# Binder design against a bacterial cupin domain-containing protein

Target, a cupin domain-containing protein from Bacteria: MQQSIHNASAAKHSKNYSTFDSGALAAWVNNSVVLPGLGKVPGKLFLKDLLGFTSCEMSINAMMPGGGMPFHHTHVENEEIYIFIHGRGQVQIDGETLDVREGSIVRVSPDGVRTWRNNGRDTLVYIVIQMRDKSLRQYGLTDGVVVPDKPVVWPG

Starting binder: MTFWEMLQERGPNGFSLEELRQMNKEIEELLQFVYSQGVPNSSEQYDQLLESRAVVKEAIFEKENQ

The predicted pose of the binder on its target:
């Protein structure tokens, strides 16, 4: 799998972080995924390999008006989180149709039979994150650790 | 080049049985990725991939029974 990245000069890697500047949301339509045998799929970019994620896959997405996922599907292990940033559309899960818009967040369990579409007039811009369902172990009071001998200083 | 375009250009009979079996394997792997990652955003690419699989499977059956 190869990807065409509209803002390719933005990626940076360091020992404990990586960054990527995806550009303006309006430019997300210019990203693409190229799959041998299928061709070019516009408006999609996977971030796991680009940024070295170890716990999830994430895509950034732009779907033109009238676009849609042409099938229902499930996952074997992964939950998915859909975060809608611009535009409006619909998600269908287990036969229930839900309207989505800027600020909508949808979590789908592995067994949820899902599809989605852009029935609006603007580009539907969204993020999809997938990770193994039930894998979160530490999230409360004990995972964050203060570093008291490194005072916070911001440059000028 | 897509599998659909390859099949339209050469025809399924333009491929050996070994080539067709490899194409079928690659098409099935591609479909699994497509389903897992929600890749196509239009029905045309998806429909052409499904038709490619059907054409390849039929050609394999025909060559195995010649």
């Amino acid at each position: 799998m190869q990807q065409s990245i509209h803002n390719a000069s933005a990626a940076k890697h360091s020992k404990n972080y990586s960054t990527f500047d995806s550009g303006a949301l309006a430019a997300w339509v210019n990203n693409s995924v190229v799959l041998p045998g299928l061709g070019k799929v516009p408006g999609k970019l996977f971030l796991k390999d680009l940024l070295g994620f170890t716990s999830c896959e994430m895509s950034i997405n732009a779907m033109m008006p009238g676009g849609g996922m042409p099938f229902h599907h499930t996952h074997v292990e992964n939950e998915e989180i859909y975060i809608f940033i611009h535009g409006r559309g619909q998600v269908q899960i287990d036969g229930e149709t839900l309207d989505v818009r800027e600020g909508s967040i949808v979590r789908v369990s592995p067994d949820g039979v899902r599809t989605w579409r852009n029935n609006g007039r603007d580009t539907l811009v969204y993020i999809v994150i997938q990770m193994r369902d039930k894998s979160l172990r530490q999230y409360g009071l004990t995972d964050g650790v203060v570093v008291p001998d490194k005072p916070v200083v911001w440059p000028g | 080049m897509t599998f659909w375009e390859m099949l339209q250009e050469r025809g399924p009979n333009g491929f050996s049985l070994e080539e067709l079996r490899q194409m079928n394997k690659e098409i099935e792997e591609l479909l699994q990725f497509v389903y897992s990652q929600g890749v196509p955003n239009s029905s045309e690419q998806y429909d052409q991939l499904l038709e490619s699989r059907a054409v390849v499977k039929e050609a394999i059956f025909e060559k195995e029974n010649q």

All structures and binding effects described here were predicted by computation, and none was measured.

## Contacts with target Leu35, Gly37 and Phe71

For the first candidate, Leu30→Phe with Pro40→Asp, the model expected binding to fall sharply. Binder Leu30, in the second helix, had rested against target Leu35, Gly37 and Leu38, while Pro40, in the following loop, lay against target Phe71. The candidate could not be placed reliably on the target. Extra bulk or a charge beside a nonpolar surface may have been responsible.

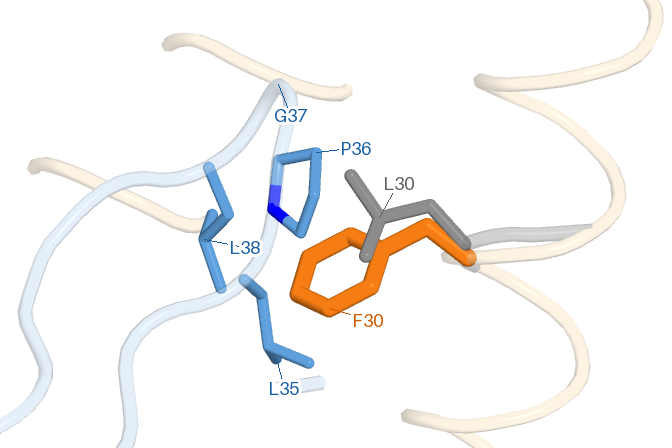
Leu30→Phe is overlaid on the earlier pose near target Leu35, Gly37 and Leu38, with the old side chain gray, the new one orange and target residues blue. These views use one predicted model apiece and draw its polar contacts as dashes; the text goes by what most predictions agree on, which may be fewer bonds.

Thr2→Asn with Tyr35→Arg likely disfavored complex formation, and strongly. Near the binder's N-terminus, Thr2 had touched target Gly37 and Leu38. Tyr35, late in the second helix, had leaned on target Phe71 and hydrogen-bonded through its backbone to His73. Both replacements made these sites more polar, but with no dependable model of the complex, neither could be singled out.

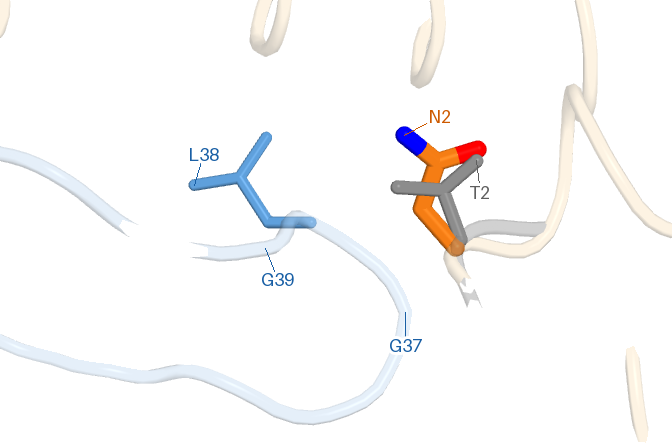
Thr2→Asn is overlaid on the earlier pose beside target Gly37, Leu38 and Gly39.

## The binder's interface loop and second helix

Gly38→Val was predicted to make the binder bind the target far worse. Binder Gly38, just past the second helix, had only grazed target Lys44 and Met69, yet replacing it left no convincing bound arrangement. The loop may need a backbone conformation that glycine adopts easily, or may lack room for a branched side chain.

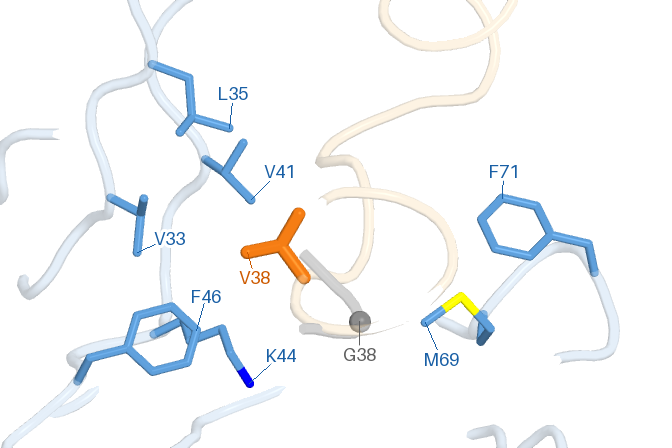
Gly38→Val is shown with target Val41, Lys44, Phe46, Met69 and Phe71.

The Pro40→Tyr variant looked, in the model, like neither a better nor a worse binder than the running best, and was not kept. Where proline had met target Phe71, tyrosine lay along Gly68, Met69 and Pro70 and hydrogen-bonded to the Gly68 backbone. Binder Val39 gained contact with target Lys44, and Gln45 with target Leu38, while binder Asn41 lost its hydrogen bond to the target Pro42 backbone. Gains and losses apparently balanced.

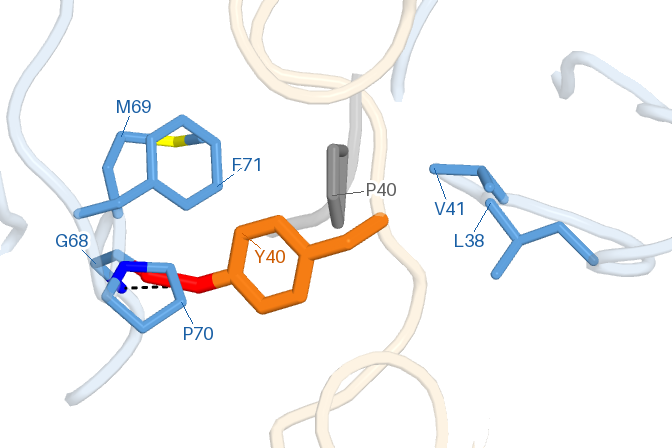
Pro40→Tyr is shown with target Gly68, Met69, Pro70 and Phe71.

When Arg21→Lys was applied, predicted contact with the target persisted essentially unchanged. Neither side chain at this second-helix position engaged the target consistently, and both carry a positive charge. The starting design remained the running best.

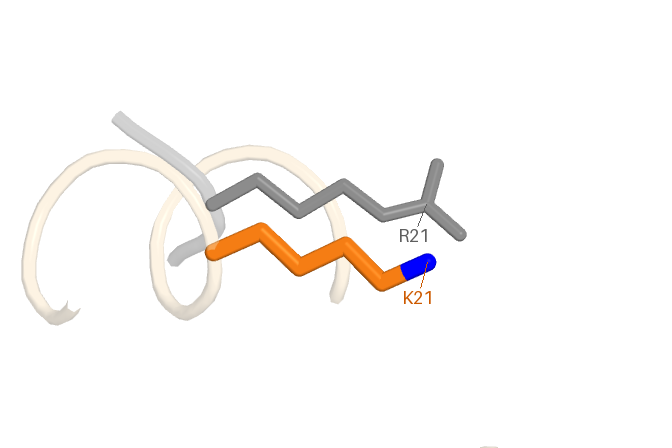
Arg21→Lys is shown with no target residue near enough to draw.

For Phe33→Asp with Tyr46→Ser, the model expected a steep drop in binding. Binder Phe33, in the second helix, had covered target Met1 and Leu35, and Tyr46, in the third, had covered target Pro70 and Phe71. No trustworthy complex emerged, plausibly because small polar side chains could not bury those hydrophobic patches as the rings had.

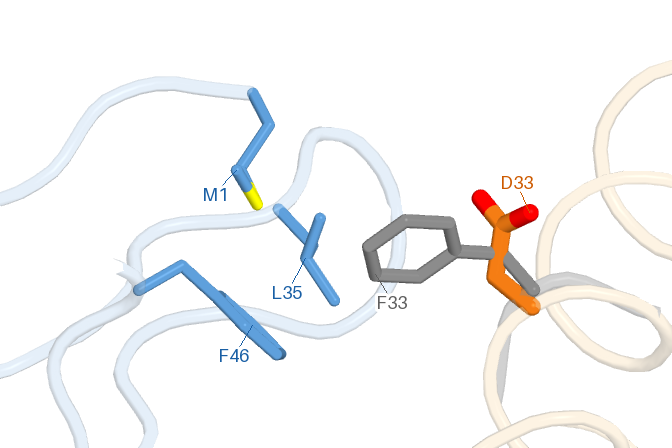
Phe33→Asp is overlaid on the earlier pose near target Met1, Leu35 and Phe46.

Phe33→Val likely left complex formation about as it was, and was not carried forward. Valine kept the contact with target Leu35 and gave up the one with Met1. A ring therefore seemed unnecessary here, and the preceding loss more probably came from aspartate's charge, the removal of binder Tyr46, or both.

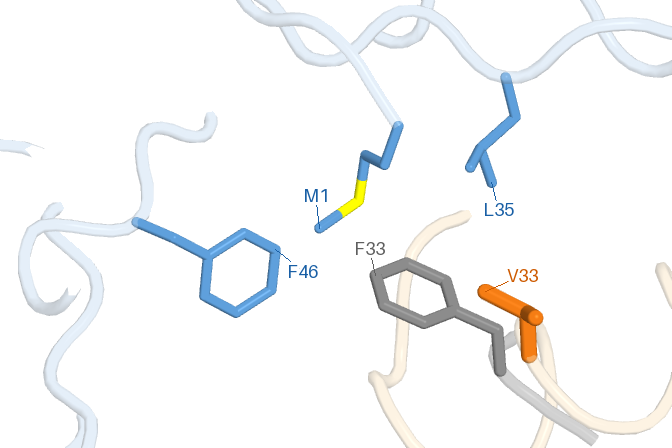
Phe33→Val is shown with target Met1, Leu35 and Phe46.

## Target Lys40 and Pro42

Asn41→Asp with Gln45→Ile was predicted to make the binder bind much worse. Binder Asn41, in the loop, and Gln45, in the third helix, had hydrogen-bonded to the backbones of target Pro42 and Lys40, respectively. The candidate had no reliable docked structure. Neither new side chain can ordinarily donate a hydrogen bond, though the Pro42 bond had already been lost without evident cost in the Pro40→Tyr candidate.

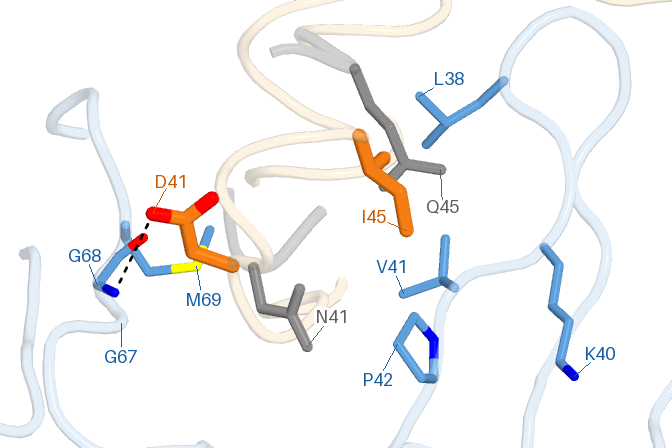
Asn41→Asp and Gln45→Ile are shown with target Leu38, Lys40, Val41 and Pro42.

The Gln45→Trp variant looked like a far worse binder than the running best in the prediction. This replacement alone left the binding mode uncertain. Glutamine's slender, flexible side chain had reached the target Lys40 backbone, and a bulky indole probably could not reproduce that geometry.

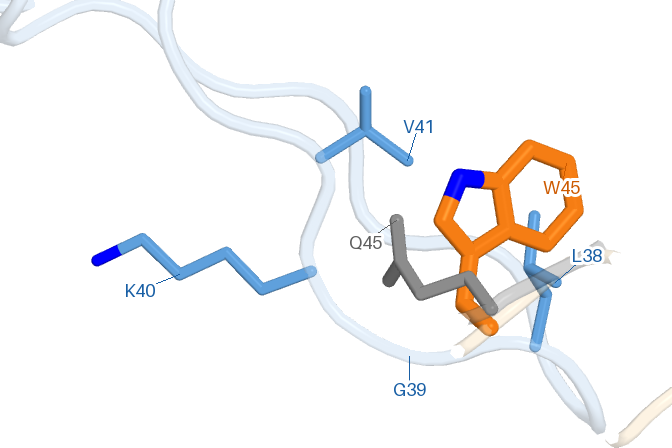
Gln45→Trp is overlaid on the earlier pose beside target Leu38, Gly39, Lys40 and Val41.

## The helix and loop between target Leu35 and His73

When Val34→Pro and Tyr35→Arg were applied, modelled contact with the target weakened greatly. Both original binder residues had pressed against target Phe71, and Tyr35 had also made the backbone bond to His73. The model could not settle on a complex. Proline may have distorted the second helix, although arginine at position 35 had now appeared in two heavily penalized candidates and was also suspect.

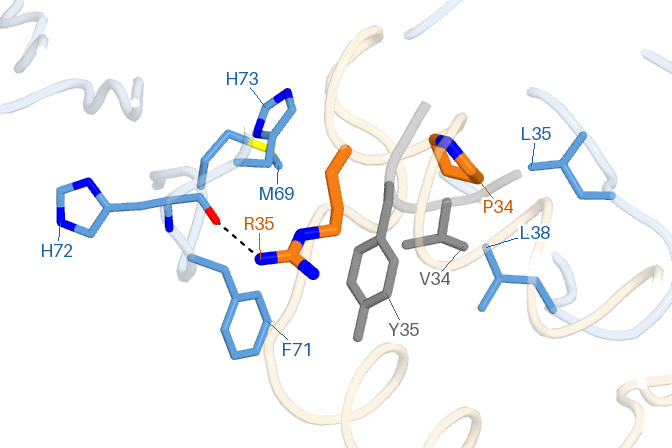
Val34→Pro and Tyr35→Arg are shown with target Met69, Phe71, His72 and His73.

For Gly38→Leu with Leu49→Asp, the model expected binding to fall substantially, and it offered no credible placement. Binder Gly38 had made only glancing contacts, whereas Leu49, in the third helix, had sat against target Leu38. The result fitted the earlier sensitivity of Gly38, but putting a carboxylate beside the target leucine could also have hurt.

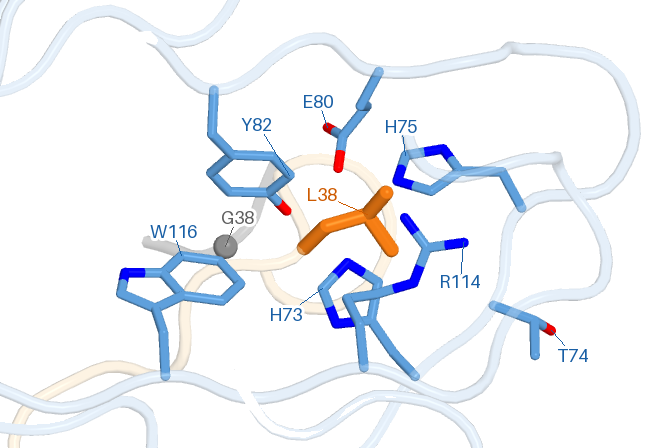
Gly38→Leu is overlaid on the earlier pose, with target His73, His75, Arg114 and Trp116 drawn.

Phe3→Leu with Gln45→Ser likely disfavored complex formation by a wide margin. Binder Phe3, in the first helix, had rested on target Gly37 and shared a backbone-to-backbone hydrogen bond with it. Leucine could in principle keep that bond, while serine was probably too short to reach the target Lys40 backbone as Gln45 had. The predicted complex was too uncertain to check either idea.

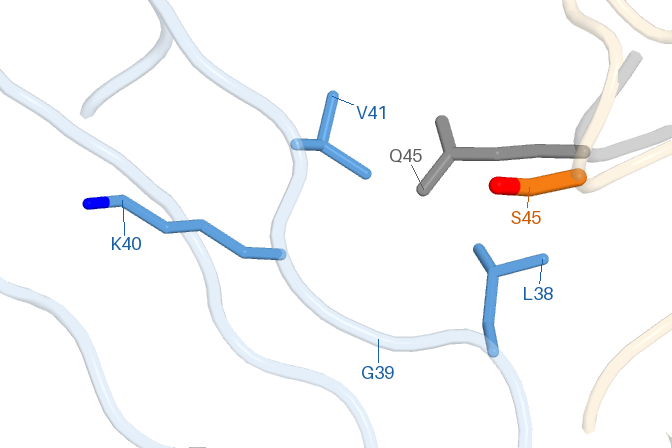
Gln45→Ser is overlaid on the earlier pose beside target Leu38, Gly39, Lys40 and Val41.

Tyr35→Pro with Val39→Ile was predicted to make the binder bind better, and this candidate became the running best. Binder Pro35 retained the Phe71 contact and backbone bond to His73, and now also nestled against His73. In the loop, Ile39 kept valine's contacts with target Leu35, Val41 and Phe46 and extended to Val33 and Lys44.

Binder Pro40 shifted from target Phe71 to Val41, and the hydrogen bonds from binder Gln37 to target Gln130 and from binder Asn41 to target Pro42 disappeared. Isoleucine may have filled the hydrophobic strand surface more fully, and proline may have suited the helix's last turn, but their contributions were not separated.

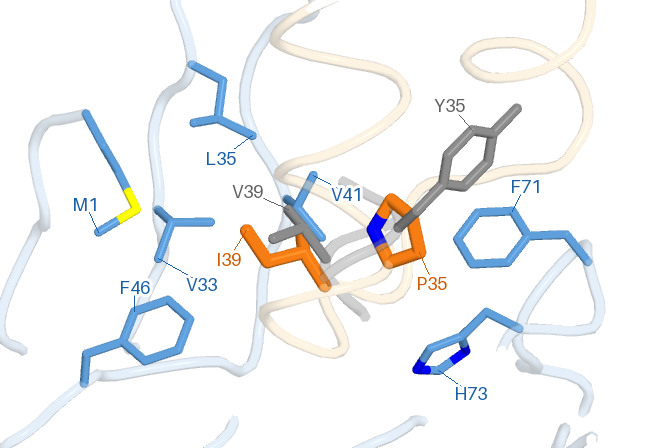
Tyr35→Pro and Val39→Ile are shown with target Val33, Leu35, Val41, Phe46, Phe71 and His73.

The Phe3→Asp, Pro40→Lys variant looked, by computation, like a much worse binder than the new running best. Binder Phe3 had lain against target Gly37, and Pro40 against target Val41. With both charged, no well-defined complex was found. As with Pro40→Asp, a second replacement prevented any firm conclusion about charge at position 40.

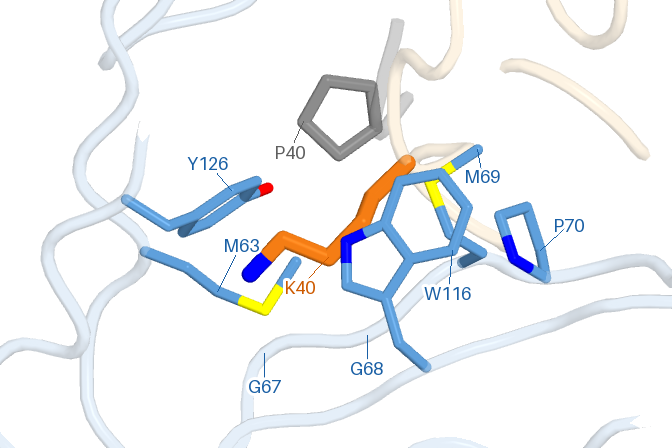
Pro40→Lys is overlaid on the earlier pose near target Gly68, Met69, Pro70 and Trp116.

When Leu30→Ala and Ile39→Val were applied, predicted binding stayed about level, and the running best was retained. Binder Ala30 only brushed target Leu35, where leucine had covered Leu35, Gly37 and Leu38. Of isoleucine's partners, Val39 kept only target Val41.

Elsewhere, binder Phe3 gained target Pro36, Phe33 gained target Phe46, and the Ser36 backbone bond moved from target Gln130 to His73. Binder Val34 lost target Phe71, and Pro35 lost its packing against His73. This rearrangement may have compensated, but the contacts did not clearly explain the neutral result, which cautioned against crediting Ile39 alone for the earlier gain.

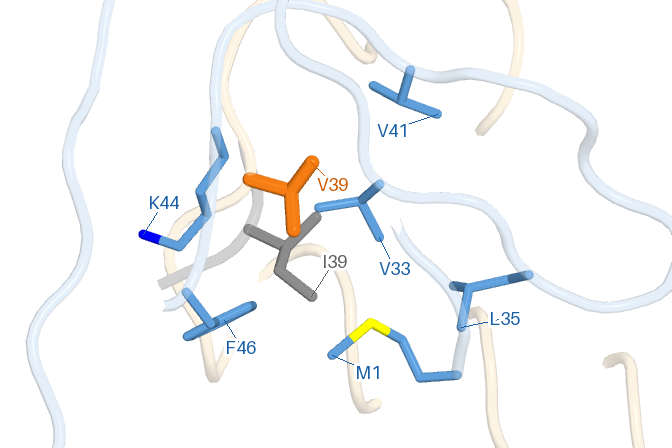
Ile39→Val is shown with target Val33, Leu35, Val41, Lys44 and Phe46.

## Target Leu38 and Pro70

For Asn41→Phe with Leu49→Asn, the model expected binding to fall. Binder Asn41 had only skimmed target Leu38, Val41, Gly68, Pro70 and Phe71, whereas phenylalanine settled against Leu38, Pro70 and Phe71. Position 49 stayed marginal, with leucine lightly touching target Leu38 and asparagine lightly touching Gly37 and Leu38.

Binder Gln45 gained contact with target Leu38 but lost its bond to the Lys40 backbone, and the Ser36 backbone bond moved from target Gln130 to His75. The ring may have displaced Gln45, or the polar Asn49 may have been costly. Neither replacement was kept.

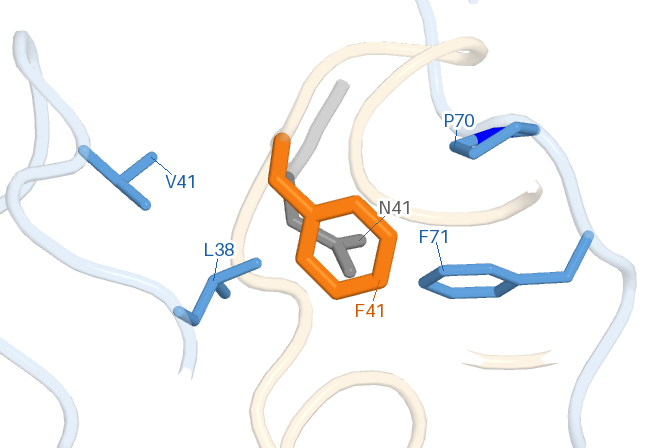
Asn41→Phe is shown with target Leu38, Val41, Pro70 and Phe71.

Asn41→Val likely favored complex formation strongly, and it became the running best. Valine exchanged asparagine's loose contacts for packing against target Pro70. Binder Gln37 regained its hydrogen bond to target Gln130, and Gln45 added contact with target Leu38 while keeping its Lys40 bond. Binder Leu30 lost target Leu38, and Ile39 lost target Val33. Because this was a single replacement, the gain could be assigned to it. A compact nonpolar side chain probably suited this surface better than an amide that no longer bonded to the target.

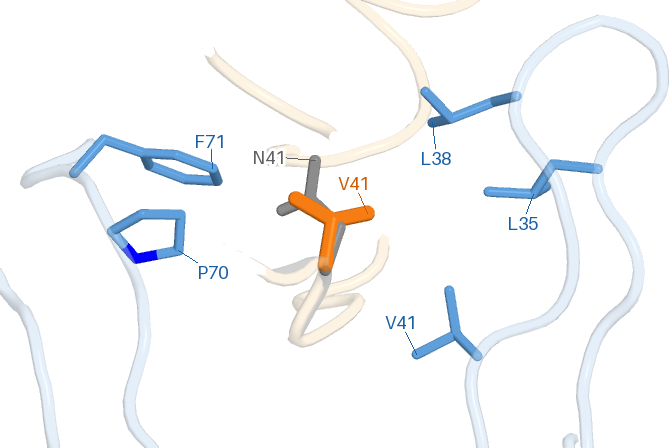
Asn41→Val is shown with target Leu35, Leu38, Val41, Pro70 and Phe71.

## What the predictions favor on this target

The best design carried Tyr35→Pro, Val39→Ile and Asn41→Val. It had a confidently modelled interface and was predicted to bind far better than the start.

Final binder: MTFWEMLQERGPNGFSLEELRQMNKEIEELLQFVPSQGIPVSSEQYDQLLESRAVVKEAIFEKENQ

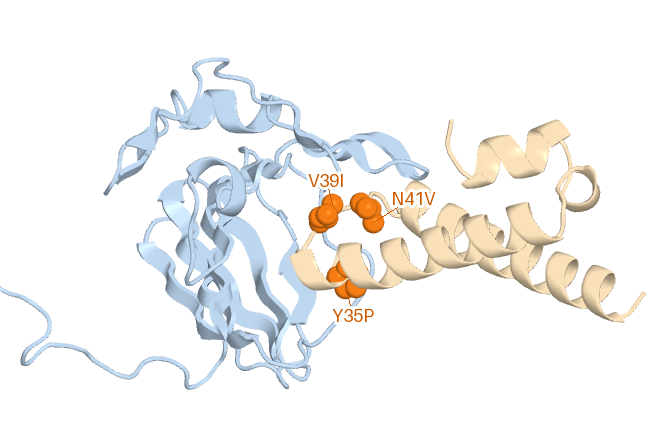
The final complex is shown with the target pale blue, the binder pale orange and the side chains that differ from the start as orange spheres.

The predictions favored a largely nonpolar interface centered on the end of the binder's second helix and the following loop. Binder Val34, Pro35 and Tyr46 covered target Phe71, with Tyr46 and Val41 against target Pro70. Binder Ile39 lay across target Leu35, Val41, Lys44 and Phe46. A small hydrophobic residue at binder position 41 was the clearest individual gain. Binder Thr2, Phe3 and Leu49 bordered target Gly37 and Leu38, but were replaced only in pairs, leaving their individual needs unresolved.

The predictions also favored keeping binder Gly38, whose backbone bonded to target Lys44 in the final model, and Gln45, which bonded to the target Lys40 backbone. Further hydrogen bonds joined binder Phe3 to target Gly37, Pro35 to His73, Ser36 to Gln130, and Gln37 to Lys44 and Gln130.

There was room for valine at binder position 33, tyrosine at 40 and, in one pairing, alanine at 30, though none brought a predicted gain. The clearest things to avoid were valine at 38 and tryptophan at 45. Every candidate that introduced a charge at the interface also fared far worse, although each carried a second replacement.